# A nanobody against 7,8-dihydroneopterin aldolase

Target, 7,8-dihydroneopterin aldolase from the PVC group: MESKMDRIFIVDLKVMSLIGVYPEERESPQPLLINVALSCDLHAAGQSDVLEDTIDYHQLERSIVALVEESQVELLEVLAEQIAVLGLADMRVKEVVVRIEKTGALDASRAAAVEVIREQR

Starting nanobody, numbered sequentially along the chain: QVQLVETGGGLVQPGGSLRLSCTASGFTIKGYDMTWYRQAPGKQRELVAVIDGQTGSTNYTDSVRGRFTISRDNTKNMVYLQMNSLKPEDTAVYYCNVSGSRSWGQGTQVTVSS

Modelled complex:
Amino acid sequence: MESKMDRIFIVDLKVMSLIGVYPEERESPQPLLINVALSCDLHAAGQSDVLEDTIDYHQLERSIVALVEESQVELLEVLAEQIAVLGLADMRVKEVVVRIEKTGALDASRAAAVEVIREQR
Amino acid sequence: QVQLVETGGGLVQPGGSLRLSCTASGFTIKGYDMTWYRQAPGKQRELVAVIDGQTGSTNYTDSVRGRFTISRDNTKNMVYLQMNSLKPEDTAVYYCNVSGSRSWGQGTQVTVSS
Repeated sequence: MESKMDRIFIVDLKVMSLIGVYPEERESPQPLLINVALSCDLHAAGQSDVLEDTIDYHQLERSIVALVEESQVELLEVLAEQIAVLGLADMRVKEVVVRIEKTGALDASRAAAVEVIREQR
Repeated sequence: QVQLVETGGGLVQPGGSLRLSCTASGFTIKGYDMTWYRQAPGKQRELVAVIDGQTGSTNYTDSVRGRFTISRDNTKNMVYLQMNSLKPEDTAVYYCNVSGSRSWGQGTQVTVSS
């Protein structure tokens, strides 16, 4: 039997972070736009109406903010990996997709972005 | 007020073990995701381990997977980090954190040195 893959999203999480390799980037935080998709079965929660049957995305969002605001990493890939570790802490999450956009002042592009996809172990 | 106090750090030889404790006050940890971070001098604070508040399941960064174990005792309001097979690169100040909090404790120093 093939199960449908439901998803929970954290959409357009805006966080200021020190990110990038250039000296001016090390001195001033830049805005990051973060999107997280968690693949998990939502049927039980849709029947029971209790938080225990779903992913507590409020706690996850706040953990991501704490991680990213305090970060001094240079590469978006490092943040994305760490966010994926947080997203997969709940074994009911089958897959996490983390997309991070650096929406700073690129001359010809809206943003530079990375997206990582990680499956539950 | 929310407080997290880390203890159990110390000096240990490579291959040794330590158990860190995090005592929470001002809130009950039951139901909250709890995390350990570490920061070496001149380095970024990095995630080490997380224990899920809803399921009790755990995850780790690859550098510590298989060597470190995060656990919790909700009745004592405590979180632990069992660190085995310690390496010099594990030298850092270790912090625990409650998911959704910007409050950090002072941390506990772990030094792995021959």

All structures and binding changes here are computed predictions, not measurements.

## CDR3 and the other binding loops

Step 1 put leucine in place of the binder's Gly100, which grazed the target's Arg62 and Ser63. The variant was predicted to bind better and became the reference. Leucine only brushed Arg62, so the contacts do not explain the gain, though replacing a flexible glycine may have steadied CDR3.

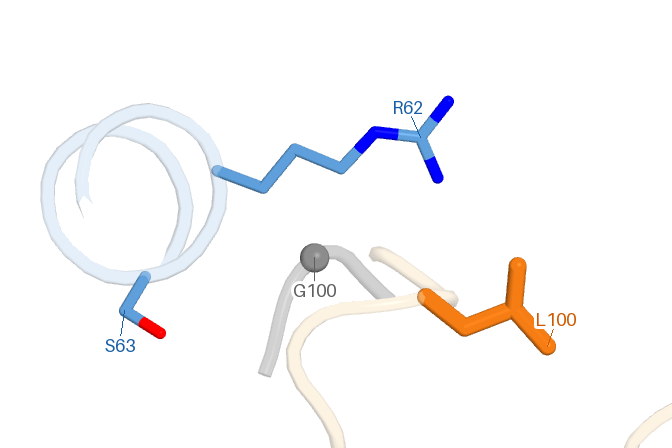
Leucine in place of Gly100 near the target's Arg62 and Ser63, with the old residue gray, the new one orange and target residues blue. Only one of the repeated predictions is pictured each time, with dashes for its possible hydrogen bonds; only those that persist from model to model count as bonds in the text.

Step 2 tried phenylalanine in place of Ser57, a CDR2 residue that hydrogen-bonded to the backbone of the target's Ala89 and Met91 and rested against Met91. Predicted binding was far worse than the reference's. No reliable complex emerged, probably because a bulky ring cannot substitute for a small hydroxyl so close to the target's backbone.

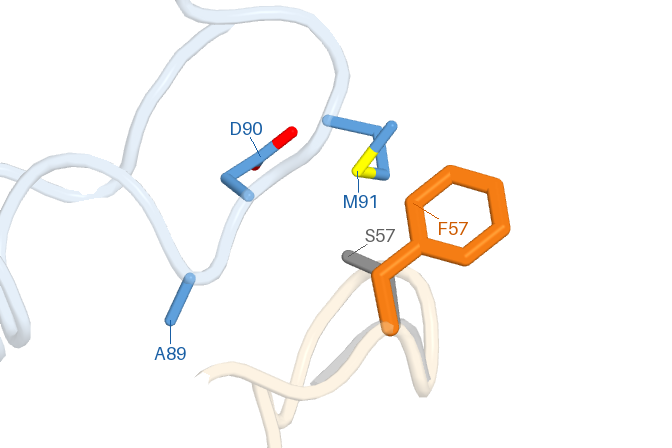
Phenylalanine in place of Ser57, with the target's Ala89, Asp90 and Met91.

Step 3 put phenylalanine in place of both Ser99 and Leu100. The serine hydrogen-bonded to and lay against the target's Gln59, while the leucine skimmed Arg62. The pair was roughly neutral for predicted binding and was not kept. Phe99 spread over Gln59, Arg62 and Ser63, Phe100 made no lasting contact, and the binder's Leu47 lost its backbone hydrogen bond to the target's Gln82. Extra packing may have offset the lost bonds.

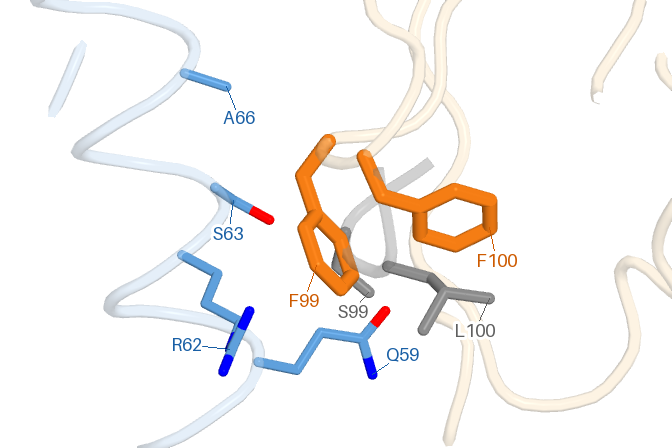
Phenylalanine in place of Ser99 and Leu100, with the target's Gln59, Arg62, Ser63 and Ala66.

Step 4 tried lysine in place of Tyr32 and glutamate in place of Asp33, both in CDR1. The tyrosine grazed the target's Gln59, and the aspartate pressed against it and made a backbone hydrogen bond. Relative to the reference, these swaps were predicted to strongly disfavor complex formation. The binding pose became uncertain, and neither swap can be singled out.

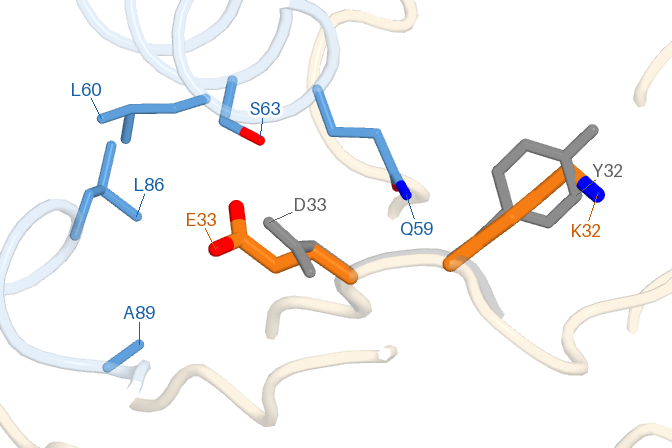
Lysine in place of Tyr32 and glutamate in place of Asp33, laid onto the earlier pose near the target's Gln59, Leu60 and Ser63.

Step 5 put tyrosine in place of Ser99, the partner of the target's Gln59, and glutamate in place of Leu100, at the fringe of Arg62. With both included, the binder was expected to fall far short of the reference. It had no dependable pose. Since two phenylalanines had been tolerated, bulk alone seems an unlikely cause.

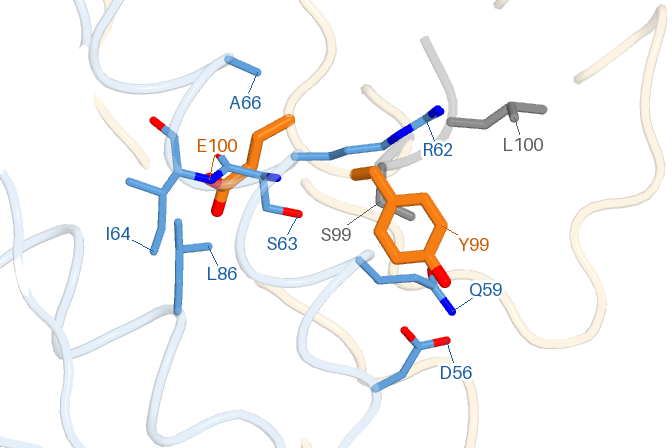
Tyrosine in place of Ser99 and glutamate in place of Leu100, laid onto the earlier pose near the target's Gln59, Arg62 and Ser63.

Step 6 combined isoleucine in place of Thr55, which leaned on the target's Arg92, with aspartate in place of Ser99, beside Gln59. This variant was predicted to bind far worse. It could not be placed convincingly on the target, and the step did not separate the two swaps.

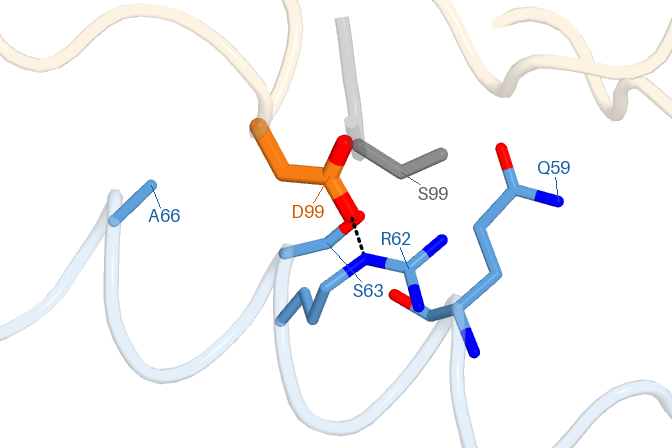
Aspartate in place of Ser99, with the target's Gln59, Arg62, Ser63 and Ala66.

Step 7 tested leucine alone in place of Ser99, with its hydrogen bond to the target's Gln59. Against the reference, the prediction came out far worse. No clear pose remained. Losing the hydroxyl may have mattered, but phenylalanine also lacks one and had been tolerated alongside Phe100, so shape or the neighboring residue probably counted too.

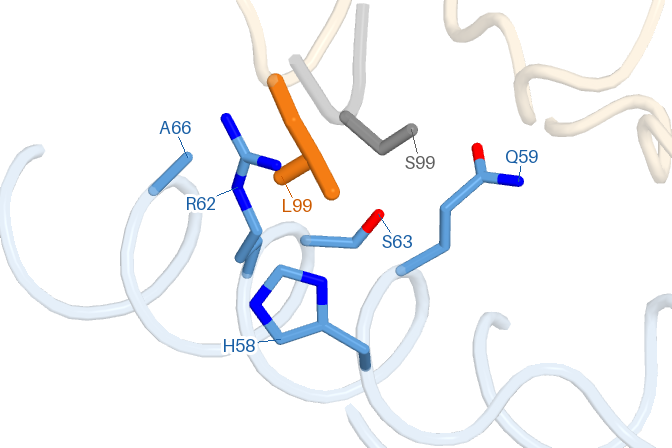
Leucine in place of Ser99, with the target's His58, Gln59, Arg62 and Ser63.

## The Ala89 to Arg92 patch and the Gln59 side

Step 8 put valine in place of the binder's Thr55, which lay against the target's Arg92. The swap was a gain for predicted binding and joined Leu100 in the reference. Valine touched Asp90 as well as Arg92. It has nearly threonine's shape, with a methyl replacing the hydroxyl, so this spot seems to reward compact nonpolar packing.

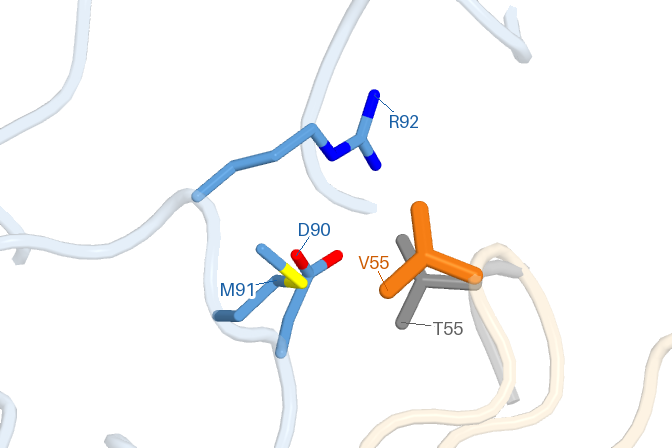
Valine in place of Thr55, with the target's Asp90, Met91 and Arg92.

Step 9 tried glutamate in place of the binder's Asp52, which sat against the target's Ala89 and the similarly negative Asp90. The swap was predicted to disfavor complex formation. Glutamate kept both contacts and the charge conflict, while the binder's Gln54 lost its hydrogen bonds to the backbone of the target's Leu51, Thr54 and Asp56. The longer side chain may have nudged CDR2 out of position.

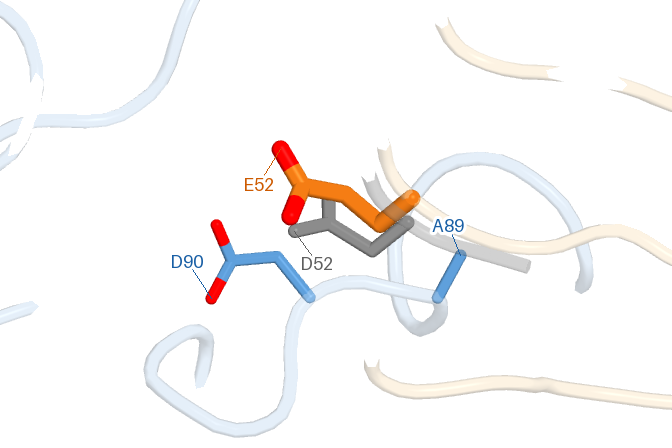
Glutamate in place of Asp52, with the target's Ala89 and Asp90.

Step 10 put aspartate in place of Ser99 and glycine in place of Leu100, the residues meeting the target's Gln59 and Arg62. The binder was expected to underperform the reference by a wide margin. No trustworthy pose was found. Asp99, shared with step 6, was a plausible culprit, although this pair also undid the favorable leucine.

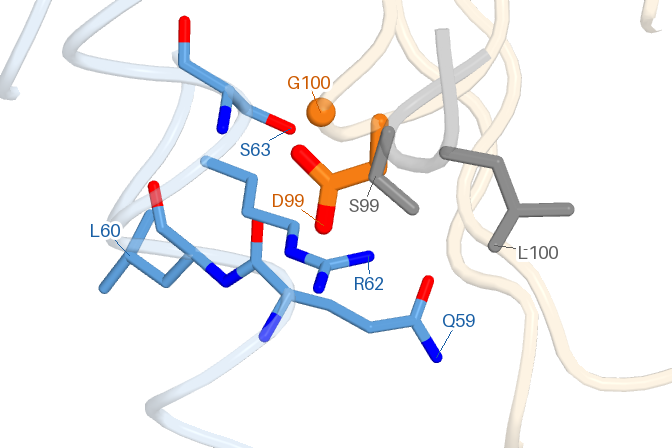
Aspartate in place of Ser99 and glycine in place of Leu100, laid onto the earlier pose near the target's Gln59, Arg62 and Ser63.

Step 11 tried threonine in place of Tyr32 and lysine in place of Thr58, binder residues that only grazed the target's Gln59 and Ala89, respectively. The modelled interface bound far worse. Both light contacts persisted, but the binder's Leu47 lost its packing and backbone hydrogen bond with the target's Gln82. That suggests a shift in how the nanobody sat, attributable to neither swap alone.

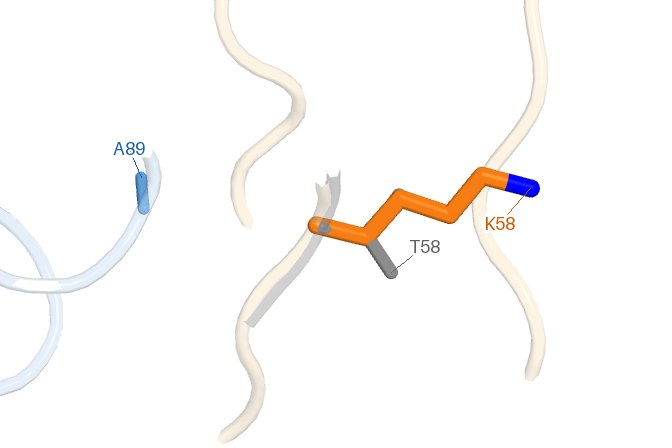
Lysine in place of Thr58, with the target's Ala89.

Step 12 put histidine in place of both Asp33, which made a backbone hydrogen bond to the target's Gln59, and Asp52, next to Ala89 and Asp90. The comparison predicted weaker binding than the reference. His33 kept its bond and added packing on Gln59, and His52 hydrogen-bonded to Asp90. Yet the binder's Gln54 again lost all three bonds to the target's backbone, suggesting that a larger residue at 52 cost more than the local gains repaid.

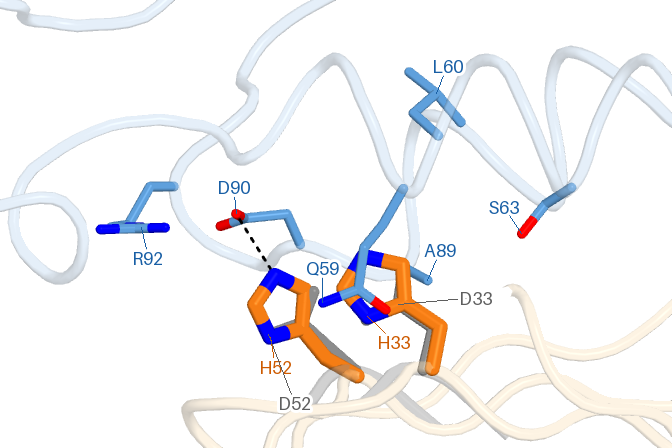
Histidine in place of Asp33 and Asp52, with the target's Gln59, Ala89 and Asp90.

Step 13 combined histidine in place of Gly31, whose backbone bonded to the target's Gln59, with proline in place of Leu100, near Arg62. Together they were a large loss for predicted binding. The pose was unresolved. Either swap could have distorted its loop, since glycine permits unusual backbone angles and proline restricts them.

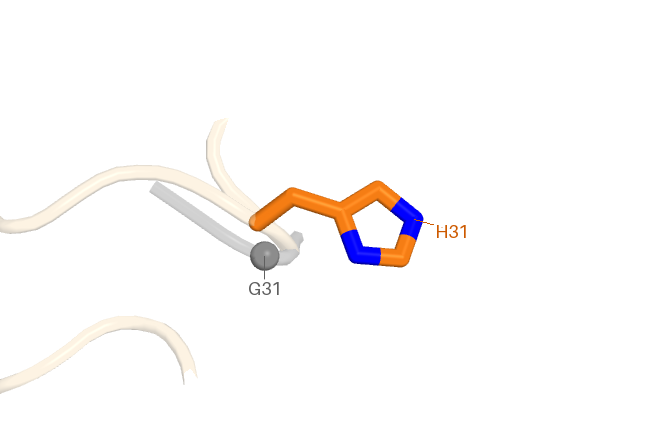
Histidine in place of Gly31, laid onto the earlier pose, with no target residue near enough to draw.

## The helix at Val85

Step 14 put serine in place of the binder's Asn59, which hydrogen-bonded to the backbone of the target's Val85 and nestled against Val85 and Ala89. The swap was predicted to strongly disfavor complex formation. No credible binding arrangement remained. Serine is polar too, but was probably too short to supply the same bond and packing.

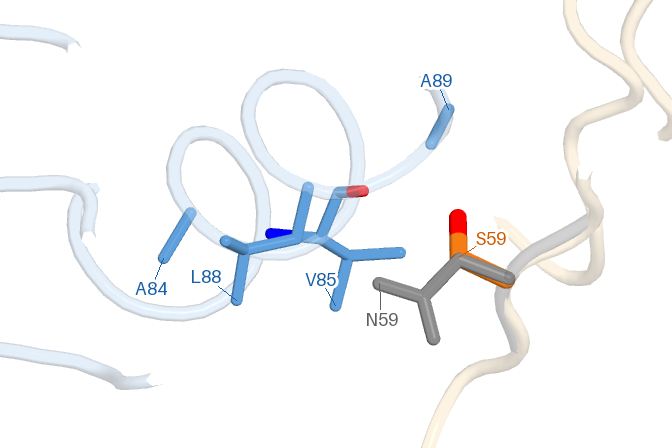
Serine in place of Asn59, laid onto the earlier pose near the target's Val85, Leu88 and Ala89.

Step 15 tried leucine in place of that same Asn59, bonded to the target's Val85, and glutamine in place of Leu100, beside Arg62. The binder was expected to trail the reference badly. Its placement was again uncertain. Leucine is about asparagine's size but has no side-chain hydrogen-bond donor, which fits a need for the amide, though Gln100 may have contributed.

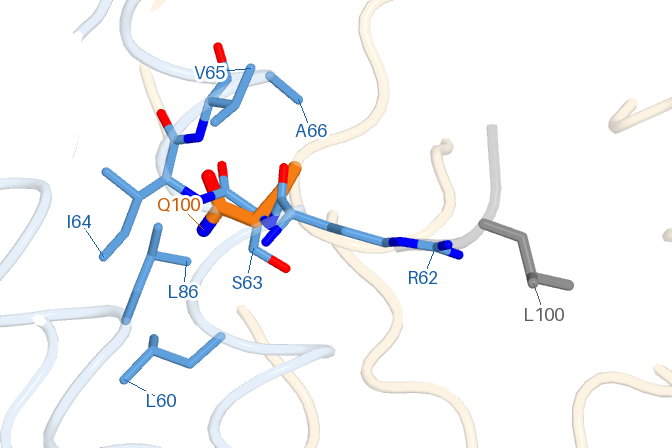
Glutamine in place of Leu100, laid onto the earlier pose near the target's Arg62, Ser63 and Ala66.

## CDR1 and CDR2 along Gln59 and Asp90

Step 16 put serine in place of Asp33, with its backbone bond to the target's Gln59, and asparagine in place of Asp52, beside Ala89 and Asp90. The variant was predicted to bind better and became the reference. Ser33 kept the bond, and Asn52 kept both contacts without the charge conflict. Unlike glutamate or histidine, asparagine matches aspartate's size, which probably let Gln54 hold its bonds.

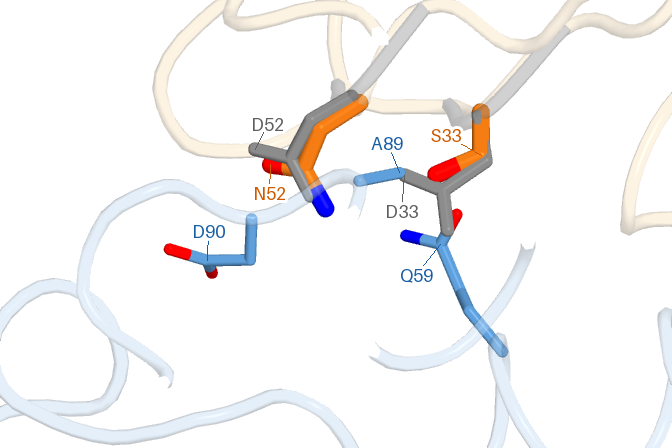
Serine in place of Asp33 and asparagine in place of Asp52, with the target's Gln59, Ala89 and Asp90.

Step 17 restored aspartate in place of Ser33, whose backbone bonded to the target's Gln59. Predicted binding was equivalent to the reference's, and serine stayed. The bond survived, although the binder's Gln54 stopped touching the target's Ile55. This pointed to Asn52 as the main source of the preceding gain.

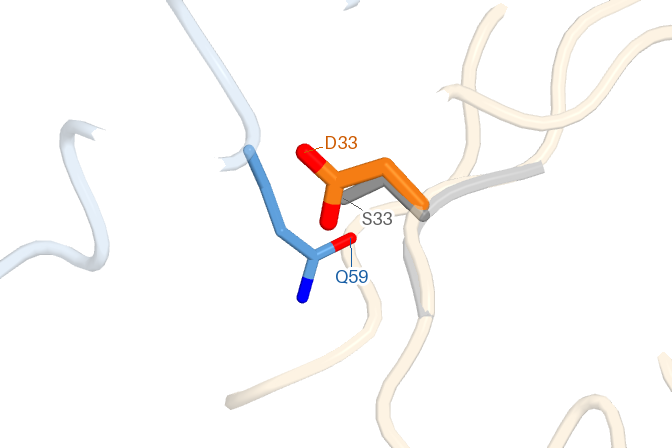
Aspartate in place of Ser33, with the target's Gln59.

Step 18 tried tryptophan in place of the binder's Thr58, which just reached the target's Ala89. It was a large loss for predicted binding. No well-defined pose was obtained. A big side chain here may disturb the bonding neighbors Ser57 and Asn59, a reading also compatible with the lysine in step 11.

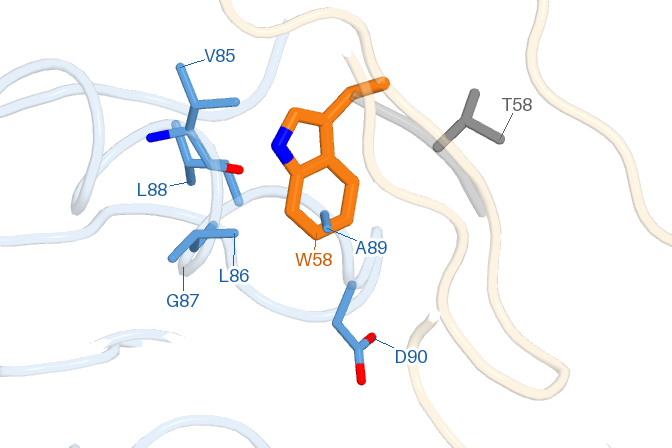
Tryptophan in place of Thr58, laid onto the earlier pose near the target's Val85, Leu88, Ala89 and Asp90.

Step 19 put tryptophan in place of Tyr32, in slight contact with the target's Gln59. The swap was predicted to leave complex formation essentially unaffected and was not kept. Tryptophan lay more fully against Gln59, while the binder's Ser99 gave up its bond and packing there and touched Arg62 instead. The changes apparently cancelled.

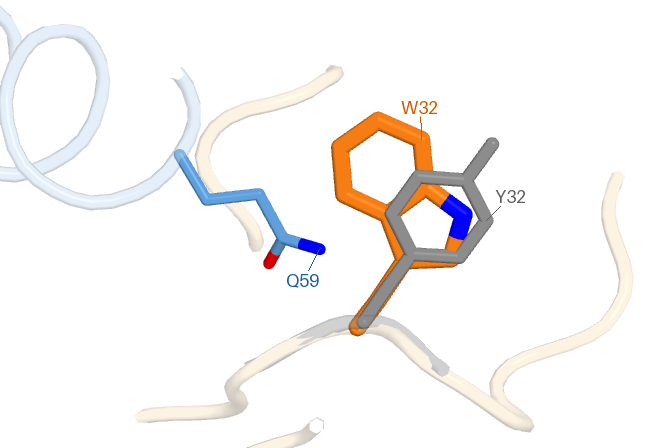
Tryptophan in place of Tyr32, with the target's Gln59.

## The whole interface

The best design came from step 16 and carried Ser33, Asn52, Val55 and Leu100. It was predicted to bind far better than the start, with a confidently modelled interface.

Its sequence: QVQLVETGGGLVQPGGSLRLSCTASGFTIKGYSMTWYRQAPGKQRELVAVINGQVGSTNYTDSVRGRFTISRDNTKNMVYLQMNSLKPEDTAVYYCNVSLSRSWGQGTQVTVSS

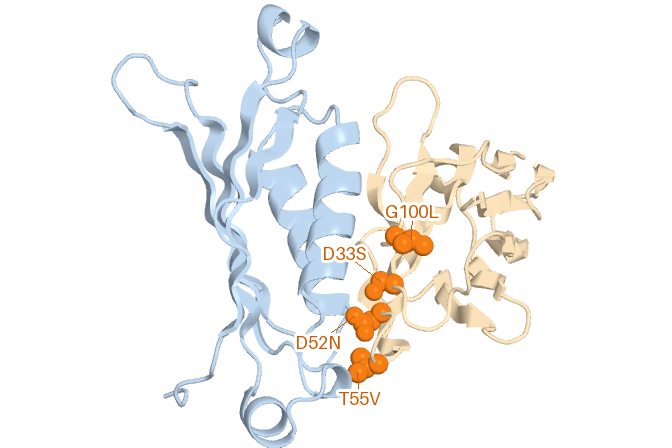
The final complex, with the target pale blue, the binder pale orange and the side chains that differ from the start as orange spheres.

The predictions favor a CDR2 that hydrogen-bonds to the target's backbone: Ser57 to Ala89 and Met91, Asn59 to Val85, and Gln54 to Leu51, Thr54 and Asp56. Beside the target's Asp90, they favor a neutral, aspartate-sized residue at binder position 52 and a compact nonpolar one at 55.

At the target's Gln59, the modelled interface uses backbone bonds from binder positions 31 and 33, plus Ser99. Serine or aspartate served at 33, and an aromatic ring was tolerated at 32. Serine was the safest choice at 99, and leucine was preferred to glycine at 100.

Other predicted contacts were never tested by swaps. The binder's Leu47 and Val50 covered the target's Val85, Leu86 and Ala89, Tyr37 met Leu67, and Arg102 formed a salt bridge with Glu69.

The predictions argue against a negative charge or a larger side chain at 52, bulk at 57 or 58, and removing the amide at 59. They also disfavor changes that add a local contact while costing Gln54 its hold on the target's backbone.